Researcher: The target is a nuclear transport factor 2 family protein from a Planctomycetota bacterium, possibly just one domain of it.

Target sequence: MSISRETLQRYLDVHNAAIDAGDFAALVQLFAPDGELHFVGIDFGPFAGRDAIAAAFRERPPINKLALTSVTADGNKATAVYATAENPGERAGTLVLTTDDELIRRLTISVIKRPTDG

Starting nanobody, numbered sequentially along the chain: QVQLQESGGGLVQAGGSLRLSCAASGRTKSLGSMGWFRQAPGKEREFVAAVLFLFNYPYYADSVKGRFTISRDNAKNTVFLQMNSLKPEDTAVYYCAGSRSSDTLRGPGDYDYWGKGTQVTVSS

Predicted starting complex, target first:
Amino acid sequence: MSISRETLQRYLDVHNAAIDAGDFAALVQLFAPDGELHFVGIDFGPFAGRDAIAAAFRERPPINKLALTSVTADGNKATAVYATAENPGERAGTLVLTTDDELIRRLTISVIKRPTDG
Amino acid sequence: QVQLQESGGGLVQAGGSLRLSCAASGRTKSLGSMGWFRQAPGKEREFVAAVLFLFNYPYYADSVKGRFTISRDNAKNTVFLQMNSLKPEDTAVYYCAGSRSSDTLRGPGDYDYWGKGTQVTVSS
């Protein structure tokens, strides 16, 4: 099991627990002190450093718990497709995570646009 | 599976304010977003504002930016639209809409659930 795969799973577990607790301090601590949080598909961020990341979660606290639907990991990089836990058949986007030791160096959260031809 | 009920519409003078509410019931945890559309007589239903639940991310049509604020009460499955500095051109039926998708959707065809609508009339 790669460090990046274990770190991604820890991110998901702490993320979902933080929603129940209403407190994201433990989630922020998973990032390296100068780690980065990036979003693709919405106009938010990027955020560099724990203080900025903490402020981001205070400004826009996640509401939906997440579930991973696929994971590919190799060494210090993991990529996953995610859905909300209550709607696992609807892919919500991708997560790309890189690690420095057991800490998150960079997390990129992407929103997958729904096809509009329907 | 999701029912949406609007409230808060009415008559207000130009420059005034109204607060719309939309209560969701049923399988509300399956929602990825909720928002508001409006339709004036003789016009197409147009996007007003929505919140993407995944990141608690609000987004707006350009015509209402700075005047309208969308917010969510997590505990009550309710979304609010605070409408300030109202103009006669804001007169419309306002519809609450919800989608299972976790995307920043602006088209009425992208939304799965709809309320009955509430009339907002802004007089000069």
């Amino acid at each position: 099991m790669s460090i990046s795969r274990e770190t991604l799973q820890r991110y998901l577990d702490v993320h979902n627990a933080a929603i129940d607790a209403g407190d994201f301090a433990a989630l922020v601590q998973l990032f390296a002190p100068d780690g980065e949080l990036h979003f693709v598909g919405i106009d938010f961020g990027p955020f560099a450093g724990r203080d900025a990341i903490a402020a981001a979660f205070r400004e826009r606290p996640p509401i939906n718990k997440l579930a991973l639907t696929s994971v590919t990991a190799d060494g210090n990089k993991a990529t996953a497709v995610y859905a909300t836990a209550e709607n696992p058949g609807e892919r919500a986007g991708t997560l790309v995570l890189t690690t420095d030791d057991e800490l998150i160096r960079r997390l990129t959260i992407s929103v997958i646009k729904r096809p509009t031809d329907g | 599976q999701v029912q949406l009920q609007e409230s808060g519409g009415g008559l207000v003078q130009a420059g005034g304010s109204l607060r719309l509410s939309c209560a969701a019931s049923g399988r509300t945890k399956s929602l990825g977003s909720m928002g508001w559309f409006r339709q004036a007589p003789g016009k197409e239903r147009e996007f007003v504002a929505a919140v993407l639940f995944l990141f608690n991310y609000p987004y707006y049509a350009d015509s209402v930016k700075g005047r309208f604020t969308i917010s969510r009460d997590n505990a009550k499955n309710t979304v609010f639209l605070q409408m300030n500095s109202l103009k006669p051109e804001d007169t419309a039926v306002y519809y609450c809409a919800g989608s299972r998708s976790s995307d920043t959707l602006r088209g009425p065809g992208d939304y799965d659930y709809w309320g009955k609508g509430t009339q907002v009339t802004v007089s000069s």

Modeller: Every structure and outcome here is a computed view of the interface, not a laboratory measurement.

Researcher: The first variant has L54I, in the nanobody's CDR2. What happens?

Modeller: It is predicted to be tolerated, with no real gain, so the starting sequence remains the working design. Leucine packs against the target's Y82 and makes a backbone hydrogen bond to its N64. Isoleucine keeps Y82 and adds the target's L66 but loses that bond, while the binder's N56 picks up target P61. Either aliphatic side chain seems to suit this hydrophobic patch.

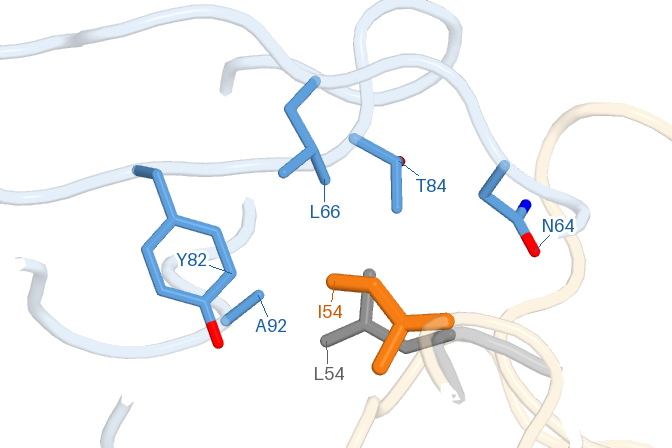
L54I near target N64, L66 and Y82, with the old side chain gray, the new one orange and target residues blue. In every panel, a dashed line is a polar contact in that particular model; the text follows the consensus of the predictions, so the two can differ.

Researcher: What about S30H in CDR1 together with N56I in CDR2?

Modeller: The modelled interaction gets weaker, and the pair is dropped. S30 only grazes the target's E86 and N87, while N56 rests against its R60 and I63. The variant has no reliable pose, so I cannot describe new contacts or blame either substitution alone.

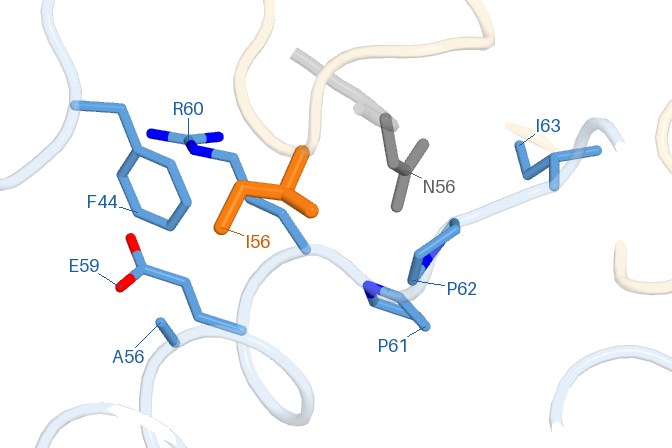
N56I laid onto the earlier design's pose, near target R60, P61 and I63.

Researcher: And S99D, in CDR3?

Modeller: The predicted interaction is essentially unchanged, and the working design stays. Serine has no consistent target contact, whereas aspartate forms a salt bridge with the target's R114. Meanwhile, the binder's N56 loses target I63. Exposed charge pairs often add little, because water already solvates both partners well.

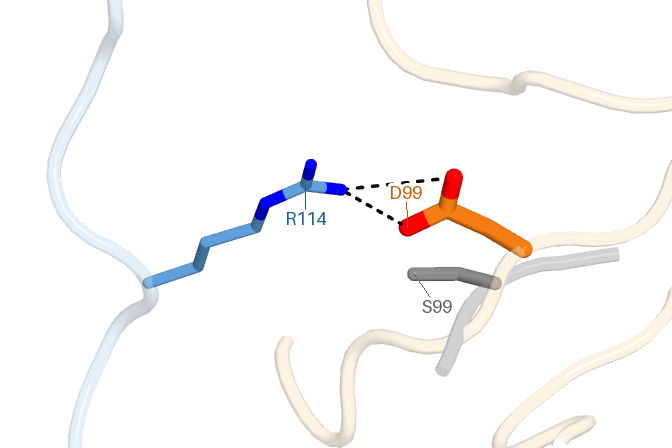
S99D with target R114.

Researcher: Suppose F55K in CDR2 is combined with D103F in CDR3.

Modeller: That is predicted to be damaging, so neither is kept. F55 sits among the target's F39, I42, I109 and V111. D103 lies against target V111 and K113 and hydrogen bonds to the backbone of R114. No dependable pose emerges for the variant. Putting a charged lysine in that hydrophobic cluster is a plausible cost, but the phenylalanine at 103 could also contribute.

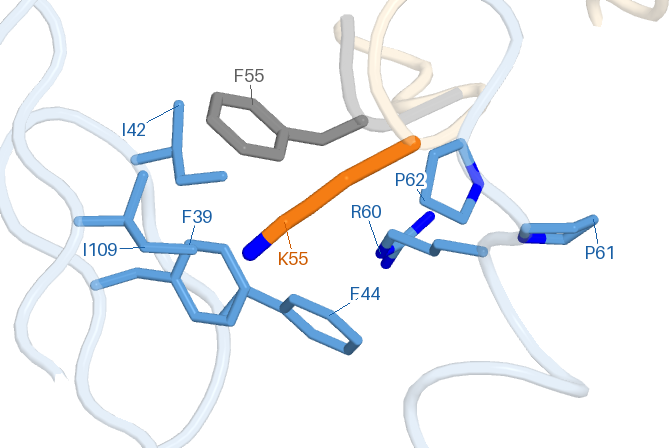
F55K laid onto the earlier design's pose, near target F39, I42 and I109.

Researcher: How does F53G in CDR2 fare?

Modeller: The modelled interaction gets stronger, and this becomes the working design. Phenylalanine merely brushes the target's I63 and N64, while glycine makes a backbone-to-backbone hydrogen bond with I63. Removing the ring may let the two main chains approach. Elsewhere, the binder's R27 gains a salt bridge to target E86, and binder P58 takes up a contact with target R60 as binder Y57 loses one.

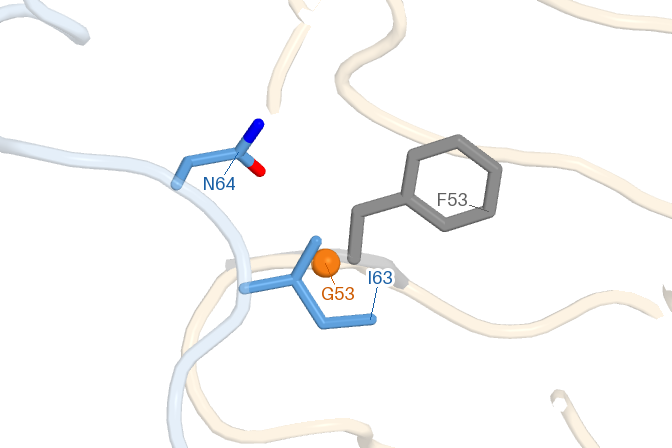
F53G beside target I63 and N64.

Researcher: What does P58Q do in the same loop?

Modeller: It weakens the modelled interaction and is set aside. Proline's packing against the target's R60 gives way to a glutamine hydrogen bond with that residue, and the bridge from binder R27 to target E86 disappears. The new bond may not repay the loss of proline's packing and rigidity.

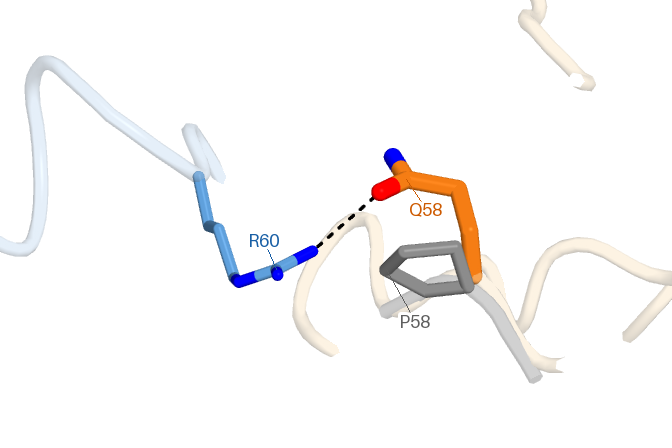
P58Q beside target R60.

Researcher: Next, G53L with D103N?

Modeller: Together they are predicted to be damaging, and the working design stands. Leucine packs against the target's I63 in place of glycine's backbone bond. D103 touches target K113 and R114 and bonds to both backbones, but asparagine only rests against target I112. The binder's P58 and framework N74 also lose target R60 and I63, respectively. Both sites give up hydrogen bonds, so this variant cannot separate their effects.

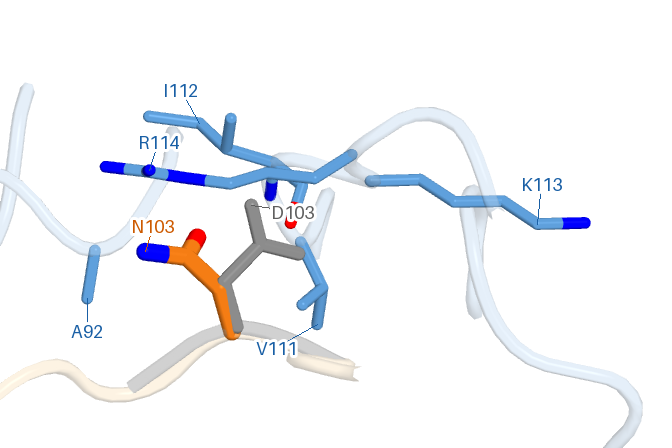
D103N near target I112, K113 and R114.

Researcher: And D103G alone?

Modeller: This substitution is predicted to be advantageous and joins the working design. Aspartate's bonds and packing with the target's K113 and R114 vanish, and glycine only skims its V111 and I112. The contacts do not explain the gain. Glycine might allow a more comfortable CDR3 backbone shape, but that is conjecture.

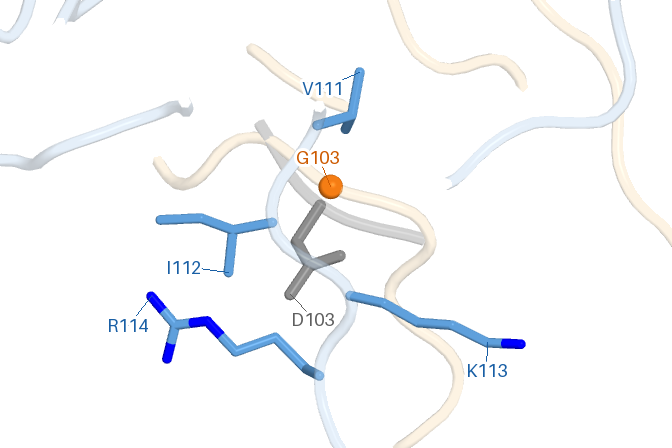
D103G near target V111, I112, K113 and R114.

Researcher: What if G53L is now the only substitution?

Modeller: The modelled interaction gets weaker, so glycine stays. Leucine again trades the backbone bond with the target's I63 for packing against it. Binder Y57 gains target R60, and binder T104 gains a backbone bond with target I112, but these do not compensate. Since glycine outperforms both phenylalanine and leucine, I infer that this position needs room for close backbone contact.

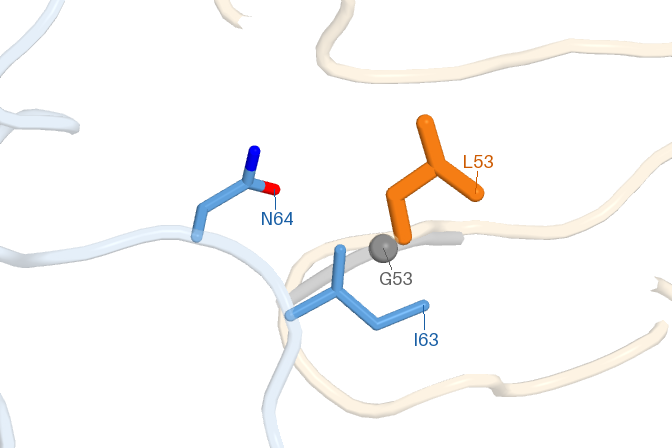
G53L beside target I63 and N64.

Researcher: How about G107S, in CDR3?

Modeller: It is predicted to be tolerated, without benefit, and is not adopted here. Neither glycine nor serine makes a lasting target contact, which fits the neutral result.

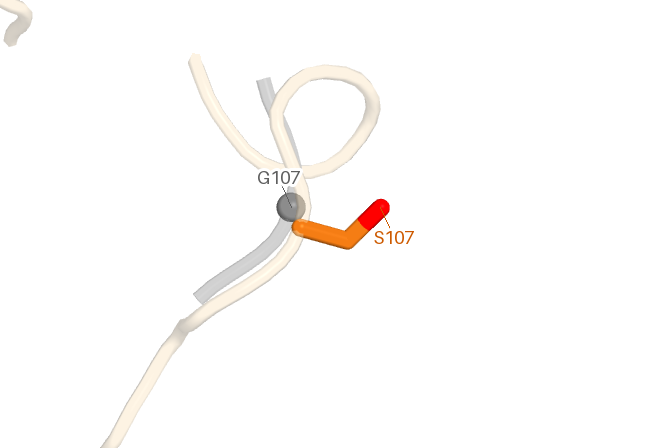
G107S, with no target residue close enough to be drawn.

Researcher: What comes of G53K and Y57Q, both in CDR2?

Modeller: The modelled interaction gets much weaker, and both are discarded. In the working design, G53 bonds to the target's I63, while Y57 lies along its I42, D43 and F44 and hydrogen bonds to the D43 backbone. The variant yields no trustworthy pose. Lysine may crowd the backbone contact, and glutamine lacks tyrosine's broad packing face, but their shares of the loss are unknown.

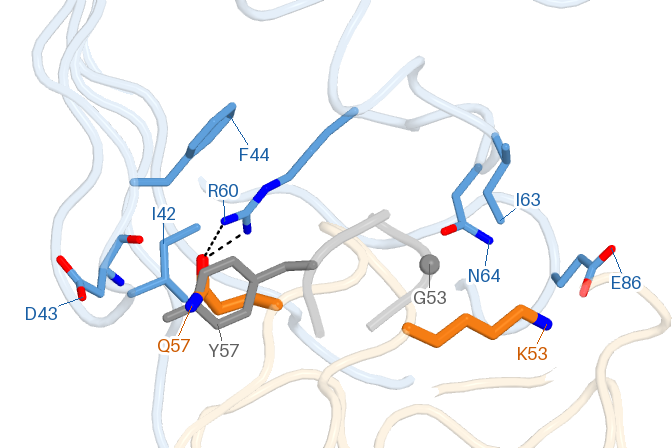
Y57Q and G53K, near target I42, D43, F44, I63 and N64.

Researcher: And T104I with G107S, in CDR3?

Modeller: The pair is predicted to be advantageous, and both enter the working design. Threonine only lightly touches the target's G41, I42 and I112 through R114. Isoleucine packs against target I42 and K113 and makes backbone-to-backbone bonds with I112 and R114. The binder's D110 also gains a salt bridge with target R114. S107 still has no steady contact and is neutral alone, so T104I probably supplies the gain. Its larger nonpolar side chain may seat the loop for backbone pairing.

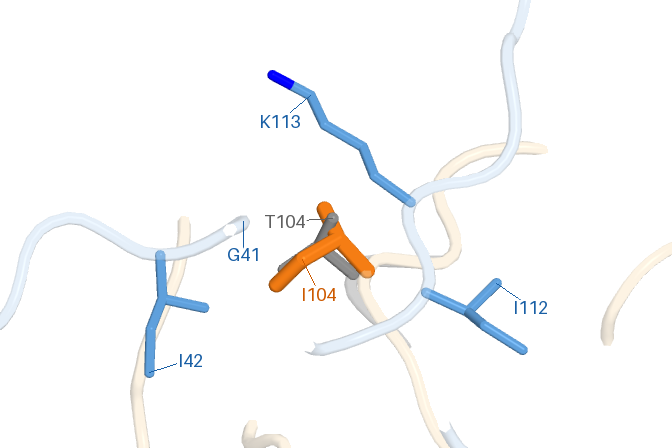
T104I near target I42, I112 and K113.

Researcher: What about S33A in CDR1 with R106S in CDR3?

Modeller: The modelled interaction strengthens, and the working design takes both. Position 33 makes no consistent target contact before or after. R106 packs against the target's T116, which serine hardly reaches, and binder S30 loses a backbone bond to target N87. These contacts do not account for the improvement, and neither substitution can be credited alone.

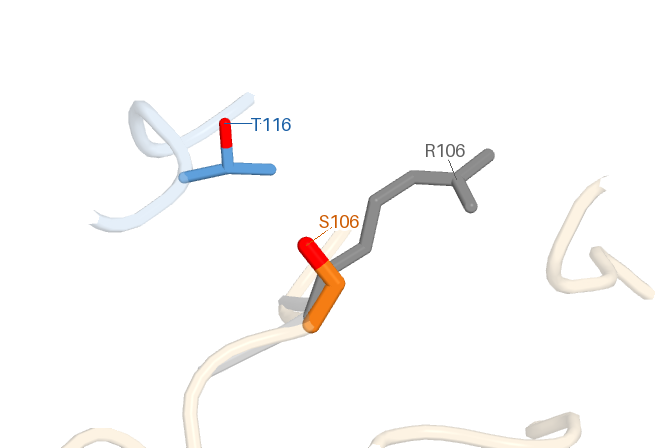
R106S beside target T116.

Researcher: Does F55L change anything?

Modeller: The predicted interaction stays about level, so phenylalanine is retained. Its ring now contacts the target's F39, F57, P62 and I109, whereas leucine contacts F39, F44 and P62. Nearby, binder G53, L54 and S102 gain contacts with target N64, L66 and A92, respectively, while binder N56 and Y57 lose packing with target R60 and D43. Hydrophobic bulk seems to matter more here than an aromatic ring.

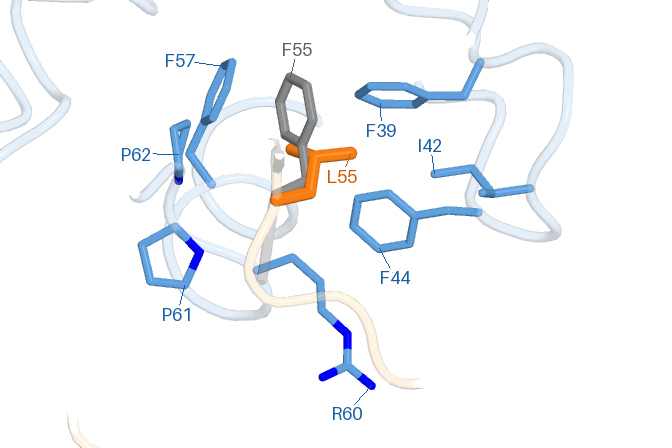
F55L among target F39, F44, F57 and P62.

Researcher: And S102F, in CDR3?

Modeller: It is predicted to be severely damaging and is rejected. Serine just grazes the target's T84, A92 and I112. Phenylalanine packs against target N64, Y82, T84 and A92, and binder S30 regains its bond to target N87. The added contacts do not explain the loss, though the ring might crowd the binder's L54, which also uses target Y82.

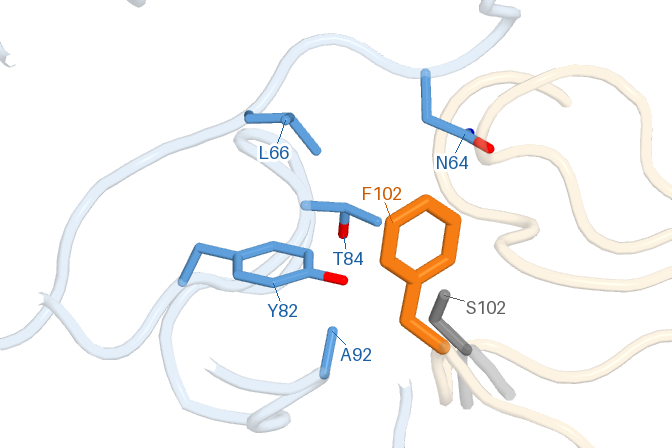
S102F near target N64, Y82, T84 and A92.

Researcher: Which design comes out best overall?

Modeller: The one carrying S33A, F53G, D103G, T104I, R106S and G107S. Its modelled interaction is far stronger than the starting design's, and its interface is predicted with confidence.

Final sequence: QVQLQESGGGLVQAGGSLRLSCAASGRTKSLGAMGWFRQAPGKEREFVAAVLGLFNYPYYADSVKGRFTISRDNAKNTVFLQMNSLKPEDTAVYYCAGSRSSGILSSPGDYDYWGKGTQVTVSS

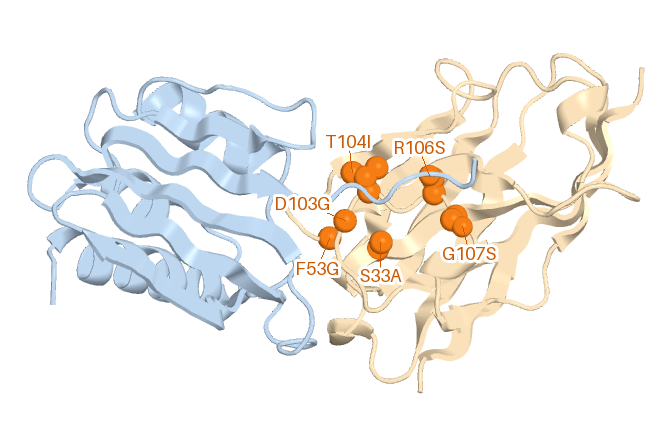
The whole final complex, with the target pale blue, the binder pale orange and side chains that differ from the start as orange spheres.

Researcher: So what does this target want from a binder?

Modeller: The predictions favor a CDR2 that combines hydrophobic packing with close backbone contact. That means glycine at binder position 53 beside target I63, leucine or isoleucine at 54 against target Y82, and phenylalanine or leucine at 55 against target F39 and P62. Proline is preferred to glutamine at 58, by target R60. Binder N56 and Y57 also carry contacts, to target R60 and I63 and to target I42 through F44, though neither is varied alone.

In CDR3, the predictions favor a small serine at 102, glycine at 103 and isoleucine at 104, which packs against target I42 and K113 while its backbone pairs with I112 and R114. They argue against bulk at binder positions 53 and 102 and, less certainly, against charge at 55 or losing the ring at 57. An extra salt bridge or more packing is not enough by itself to strengthen the modelled interaction.